Q: The target is a bacterial protein containing a quercetin 2,3-dioxygenase C-terminal cupin domain, with this sequence: MVPDREGIAPRYEQKTFPDADKRGRLRLVGSSDGRDGSVVIHQDVELFAAILNAGEQVTLPLSTGRKAWLQVVRGTVAMNGQELDVGDGAAIEGEPTLTATAKVDGTEILVFDLP

The starting binder is a nanobody: QVQLQESGGGLVMTGGSLRLSCAVSGRIFSHYVMAWFRQAPGKEREFVSGMLWGNGLSYSADSVKDRFTISRDKTKNTVYLQMNSLKPEDTAVYYCAAAKFAISPSSPDTTLYDYWGQGTQVTVSS

Predicted complex (target, then binder):
């Protein structure tokens, strides 16, 4: 599968991941080997999903040379200090860590770890 | 499946040092958070220190941040807690924990940690 955030997102949505699994953490929902019940993606991509209440924070280490894309599905999040609203997305690279802090309750994000 | 086994606890005098080890059986992925918690008699388990496995980004609770350091050795698949300047209030059972989905390395929420060791006793005598 070519990494296309829209294509990957619909495929992720075809497999049910209970909200409880995503509460307060970046739940792995897509991976190359299907580990931890994630959807198999036949490309060098990992996909994570989180549902966060205001003030909750998640972190993802970024390997050298990789980049990440954060997509806001609902709510408002600060990604490494950059505020993003529903429908926004942002890339990050050259940083050792992606840190996402929700600004409002029920914030939902997707994070893609990309080559 | 991941299993965690703590070691290195014991009796130590106030002002002394100990290093705890947490041997991990199973694969640890870069987004895992490894943490130390402790539980004194009659108290709830409390967060001590946590670390992102992949890049080593760490956080320690305010009560210990200048005295305790979390670290890891990826080759040995082992997490450490270096405890310096120990005080009687540090007396507790210390637990290693792992979260297999990315959280904040400072998270005190025990429900977010999927794997727990059996604990090792640290006793600090005056």

Where do they meet?

A: The site spans target strand residues Arg27, Leu28, Phe48, Gln57 to Pro61 and Thr97, and loop residues Arg23 to Leu26, Arg35, Asp36, Leu62, Ser63 and Pro96. All three nanobody CDR loops reach it. Numbering is sequential along each chain, not an antibody scheme. Every structure and outcome here is a model's prediction, untested by experiment.

Q: What happens when the nanobody takes p.Leu52Tyr and p.Asn55Ser in CDR2, with p.Phe101Ile in CDR3?

A: Predicted binding is much weaker than at the start. Originally, Leu52 and Asn55 rest against target Pro61, Asn55 hydrogen-bonds to target Pro96 and Thr97, and Phe101 lies against target Arg25, Arg27, Leu28 and Asp36. The variant cannot be placed reliably, and no single substitution can be blamed.

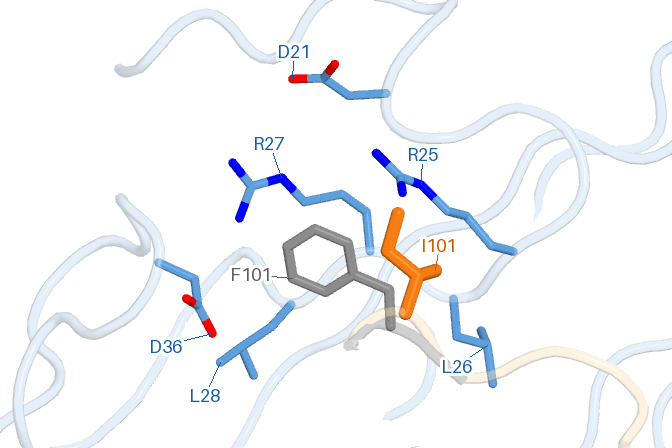
p.Phe101Ile overlaid on the earlier pose near target Arg25, Arg27, Leu28 and Asp36, with the old side chain gray, the new orange and target residues blue. In every panel, a dashed line is a polar contact in that particular model; a bond that most other predictions lack is treated as absent in the text.

Q: What about p.Lys100Asn in CDR3?

A: It is predicted to be very harmful. Lys100 forms a salt bridge with target Asp36, which the shorter, neutral asparagine only grazes.

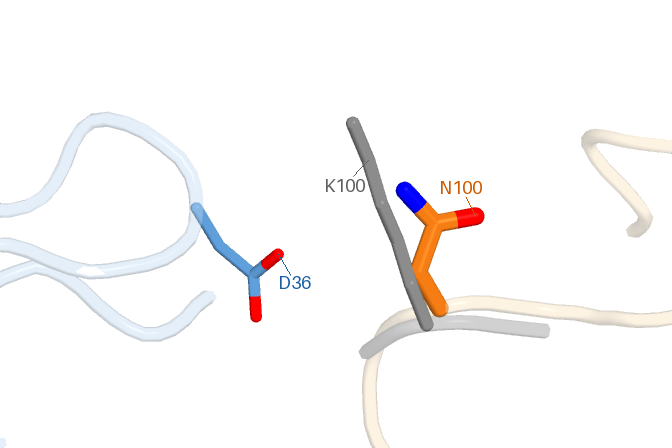
p.Lys100Asn beside target Asp36.

Q: And p.Ile103Val, in the same loop?

A: Predicted affinity is far lower. Both residues press against target Arg25 and make a backbone hydrogen bond to target Thr59, so the contacts do not explain the drop.

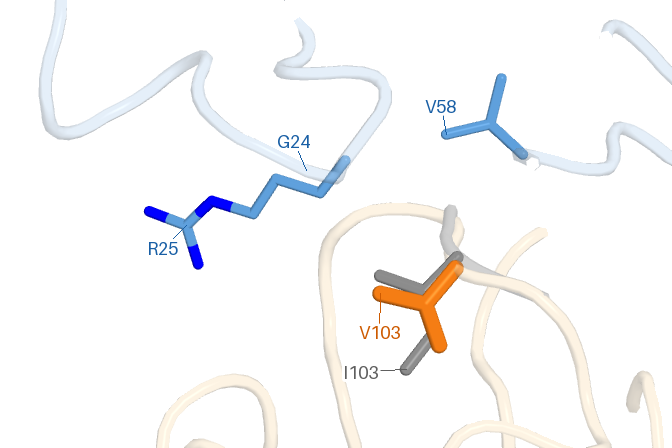
p.Ile103Val with target Gly24, Arg25 and Val58.

Q: How does neighbouring p.Ala102Leu fare?

A: It is predicted to diminish binding sharply. Ala102 nestles against target Leu26, their backbones hydrogen-bonded. With leucine no dependable pose emerges, perhaps because space is tight.

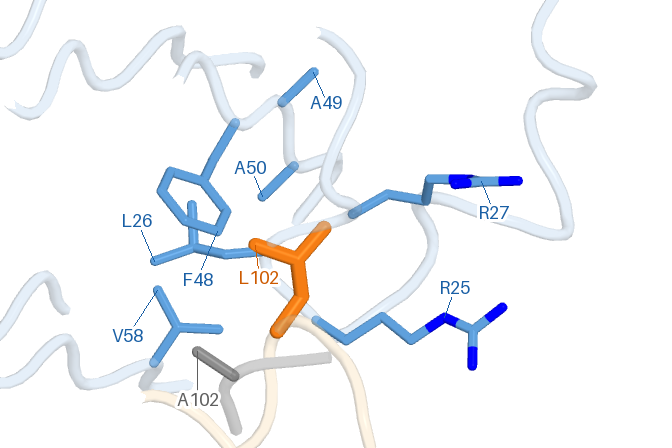
p.Ala102Leu overlaid on the earlier pose among target Leu26, Phe48 and Val58.

Q: What does p.Lys100Tyr do?

A: It is predicted to be highly damaging. Tyrosine, like asparagine, hardly reaches target Asp36. Both neutral replacements forfeit the salt bridge, suggesting that the positive charge matters.

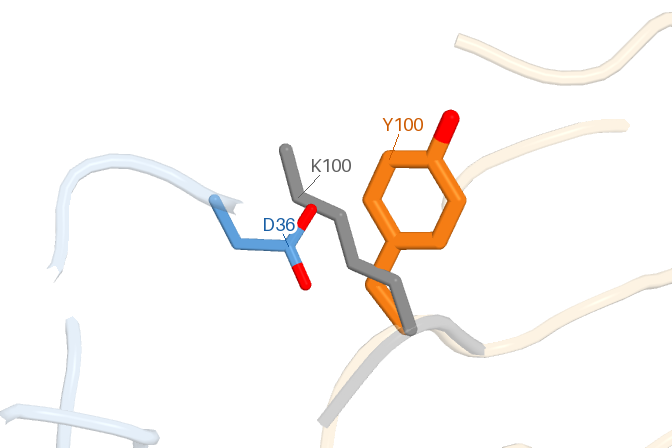
p.Lys100Tyr beside target Asp36.

Q: What if p.Leu52Phe and p.Leu57Ile in CDR2 join p.Ser104Asp in CDR3?

A: Predicted binding is far weaker, so the start remains the best design so far. Phe52 adds target Thr59 to its Pro61 contact, position 57 shifts from target Thr97 to Pro96, and Asp104 hydrogen-bonds to target Gln57, where serine simply packed. Ala102 gains target Leu60. However, the Asn55 hydrogen bond to target Thr97 goes, and Ile103 and Pro105 lose their hold on target Thr59. These losses may outweigh the gains.

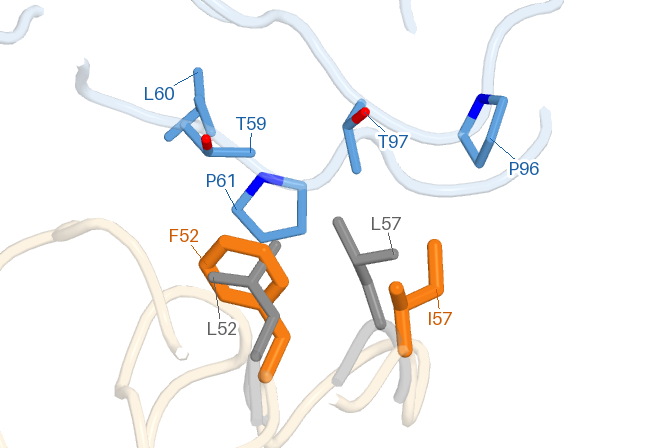
p.Leu52Phe and p.Leu57Ile with target Thr59, Pro61, Pro96 and Thr97.

Q: How about p.Phe29Glu in CDR1?

A: It is predicted to boost binding, giving a new best design so far. Phenylalanine leans on target Arg35; glutamate keeps that contact and adds a salt bridge. The attraction apparently outweighs like charges nearby: Glu29 sits near target Asp36, and nanobody Arg27 near target Arg35.

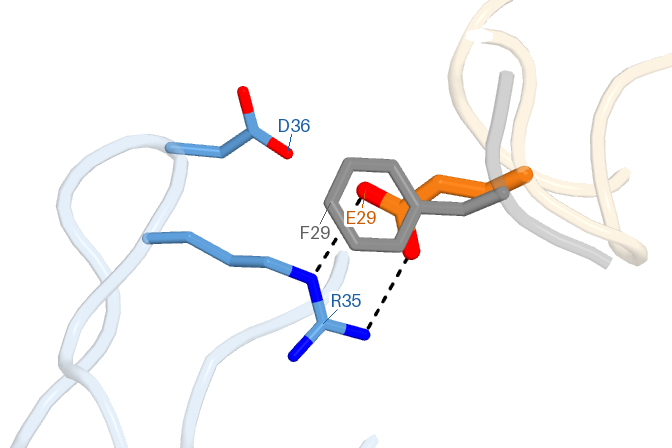
p.Phe29Glu with target Arg35 and Asp36.

Q: With Glu29 in place, what does p.Gly54Leu in CDR2 do?

A: Predicted affinity is higher, and this substitution is kept too. Glycine has no lasting contact, whereas leucine covers target Pro61 and Leu62. Leu52 gains target Thr59, and Ala102 gains target Leu60. Burying nonpolar surface probably compensates for the lost hydrogen bonds from Asn55 to target Pro96 and Thr97, and from Ile103 to target Thr59.

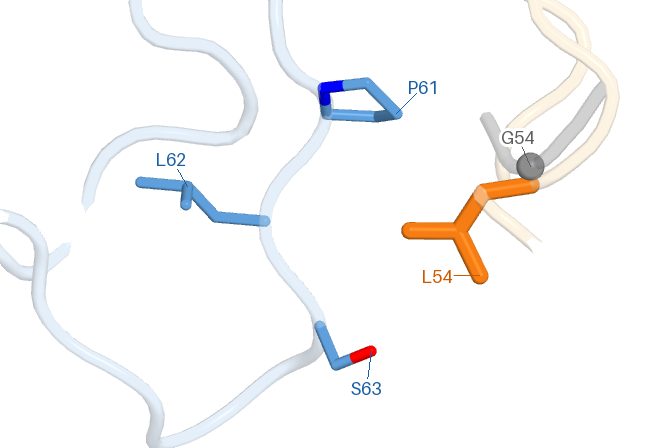
p.Gly54Leu with target Pro61, Leu62 and Ser63.

Q: What follows from p.His31Trp in CDR1, with p.Leu52Phe and p.Leu57Tyr?

A: Predicted binding is weaker than for the best design so far. His31 only brushes the target here, while tryptophan meets target Leu28, Glu46, Phe48 and Pro61. Phe52 adds target Pro61 and Tyr57 reaches target Pro96, but Ser104 loses target Gln57. More contact need not mean a better fit.

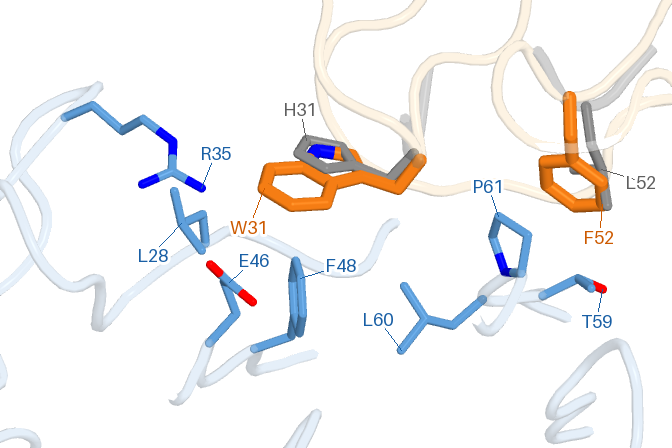
p.His31Trp and p.Leu52Phe with target Leu28, Glu46, Phe48, Thr59 and Pro61.

Q: And p.Pro105Leu in CDR3?

A: It is predicted to be very damaging. Proline's light touch on target Thr59 disappears, and Leu54 loses target Leu62. Proline restricts the backbone, so its role may be to shape the loop.

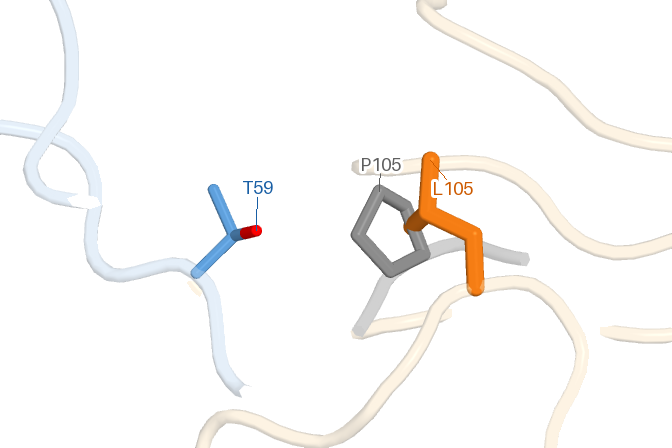
p.Pro105Leu beside target Thr59.

Q: How do p.Leu52Lys, p.Phe101Lys and p.Ser104Asp fare together?

A: They are predicted to diminish binding greatly. Leu52 normally meets target Thr59, Ser104 target Gln57, and Phe101 the target patch around Arg25 and Arg27. The variant has no trustworthy pose. A lysine between arginines could be repelled, but that effect is not isolated.

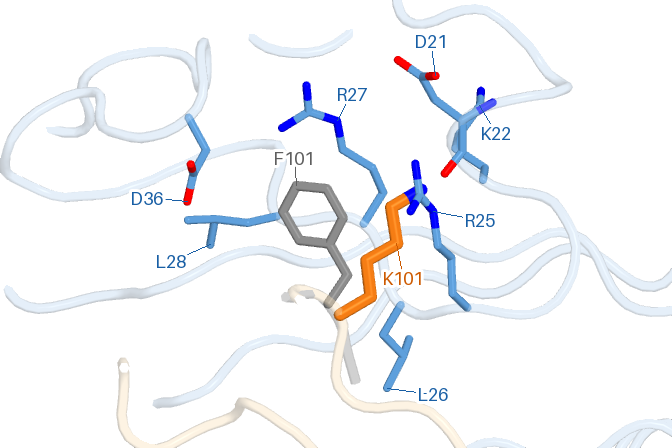
p.Phe101Lys overlaid on the earlier pose near target Arg25, Arg27, Leu28 and Asp36.

Q: What about p.Ala102Ile?

A: Predicted affinity is lower. Isoleucine preserves alanine's backbone bond to target Leu26 and its packing with Leu26 and Leu60, adding target Phe48 and Thr59. The extra bulk may crowd this spot.

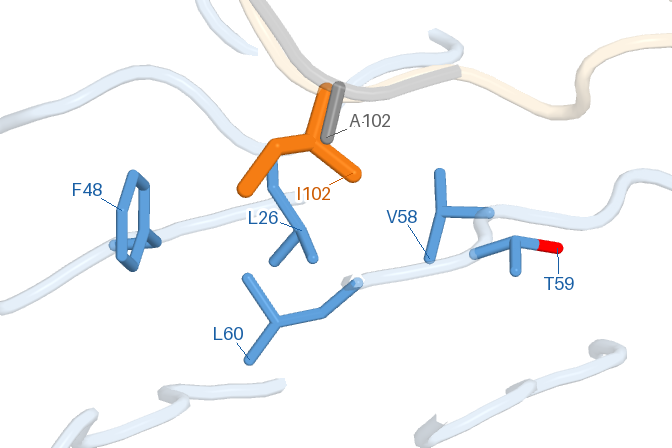
p.Ala102Ile among target Leu26, Phe48, Thr59 and Leu60.

Q: And p.Ala102Ile combined with p.Leu54Pro and p.Ser104Asn?

A: The combination is predicted to be very harmful. Ile102 makes the same contacts as before, Asn104 adds a backbone hydrogen bond with target Gln57, and Pro105 settles against target Thr59. But Pro54 keeps only target Pro61, giving up Leu62, and Leu52 loses target Thr59. Reduced CDR2 packing may contribute.

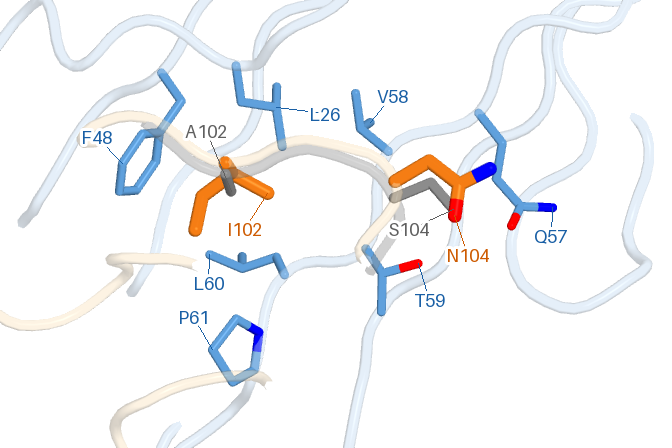
p.Ala102Ile and p.Ser104Asn with target Leu26, Phe48, Gln57 and Thr59.

Q: What does p.Ala102Leu do alongside Glu29 and Leu54?

A: Predicted binding is again much weaker. This time leucine finds a pose, retaining alanine's contacts with target Leu26 and Leu60 and adding target Pro61. Every enlargement tried here fares worse, suggesting a need for a small side chain.

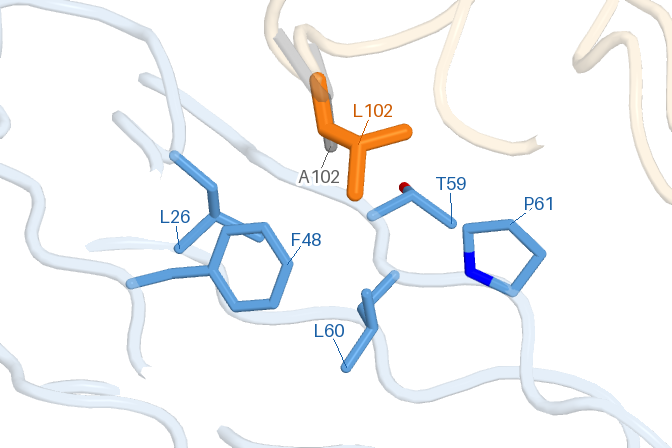
p.Ala102Leu with target Leu26, Leu60 and Pro61.

Q: How about p.Glu29Asp and p.Ser30Ala in CDR1, with p.Ser107Asn in CDR3?

A: Together they are predicted to be advantageous, and this becomes the best design so far. Asp29 keeps the salt bridge to target Arg35, without glutamate's packing, and lies near target Asp36. Position 30 still only skims target Pro61, and position 107 still has no stable contact. The contacts neither explain the gain nor single out a substitution.

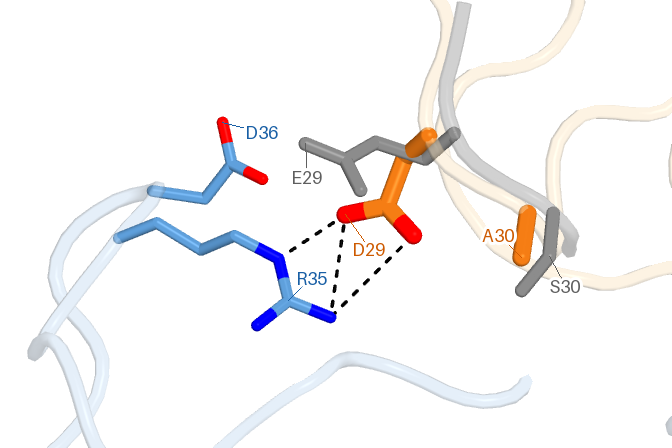
p.Glu29Asp and p.Ser30Ala, shown with target Arg35 and Asp36.

Q: From there, what do p.Leu54Met and p.Leu57Asn do, with p.Leu112Phe in CDR3?

A: Predicted affinity is far lower. Met54 retains target Pro61 and Leu62, position 57 stays marginal at target Thr97, and Phe112 rests on target Arg23 and Gly24, which leucine only grazed. Ala102 loses target Leu60, but the cause of so large a drop is unclear.

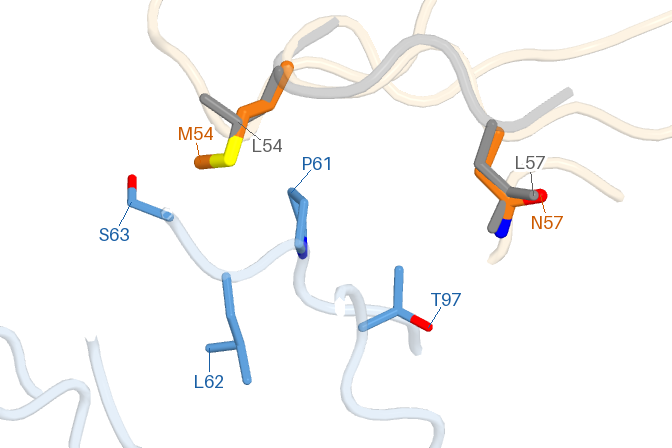
p.Leu54Met and p.Leu57Asn with target Pro61, Leu62, Ser63 and Thr97.

Q: Which design is best overall?

A: The one carrying p.Phe29Asp, p.Ser30Ala, p.Gly54Leu and p.Ser107Asn. Its predicted binding is much stronger than at the start, and its interface is confidently modelled.

Its sequence is: QVQLQESGGGLVMTGGSLRLSCAVSGRIDAHYVMAWFRQAPGKEREFVSGMLWLNGLSYSADSVKDRFTISRDKTKNTVYLQMNSLKPEDTAVYYCAAAKFAISPSNPDTTLYDYWGQGTQVTVSS

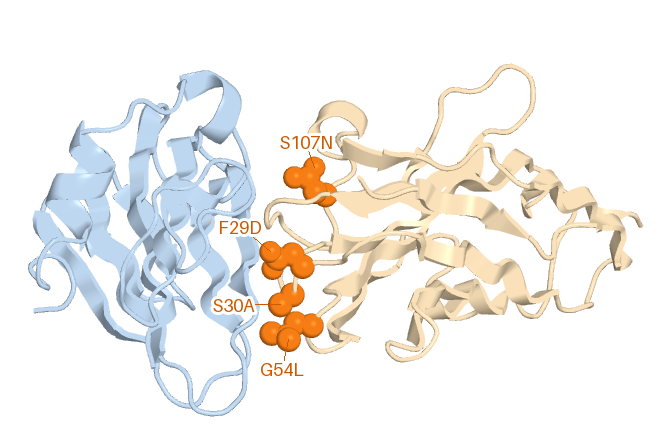
The whole final complex, with the target pale blue, the nanobody pale orange and side chains differing from the start as orange spheres.

Q: What does this target want from a binder?

A: The predictions favor an acidic side chain at nanobody position 29, facing target Arg35, and leucine at 54, covering target Pro61 and Leu62. Nearby, His31 meets target Phe48, and Leu52 meets target Thr59 and Pro61.

They also favor preserving the heart of CDR3: aromatic Phe101 against target Arg25, Arg27, Leu28 and Asp36, small Ala102 paired with the backbone of target Leu26, Ile103 on target Arg25, and rigid Pro105 by target Thr59. Ser104 hydrogen-bonds to target Gln57, and Asp114 forms a salt bridge with target Arg25. The evidence for keeping Leu52, Phe101 and Ser104 is less direct, since they change only in combinations.

The predictions argue against enlarging Ala102, shortening Ile103, replacing Pro105 with leucine, or adding bulk merely to gain contact. Neutralizing Lys100 also looks risky, although that evidence comes from the starting design, and its salt bridge to target Asp36 is not among the final design's main contacts.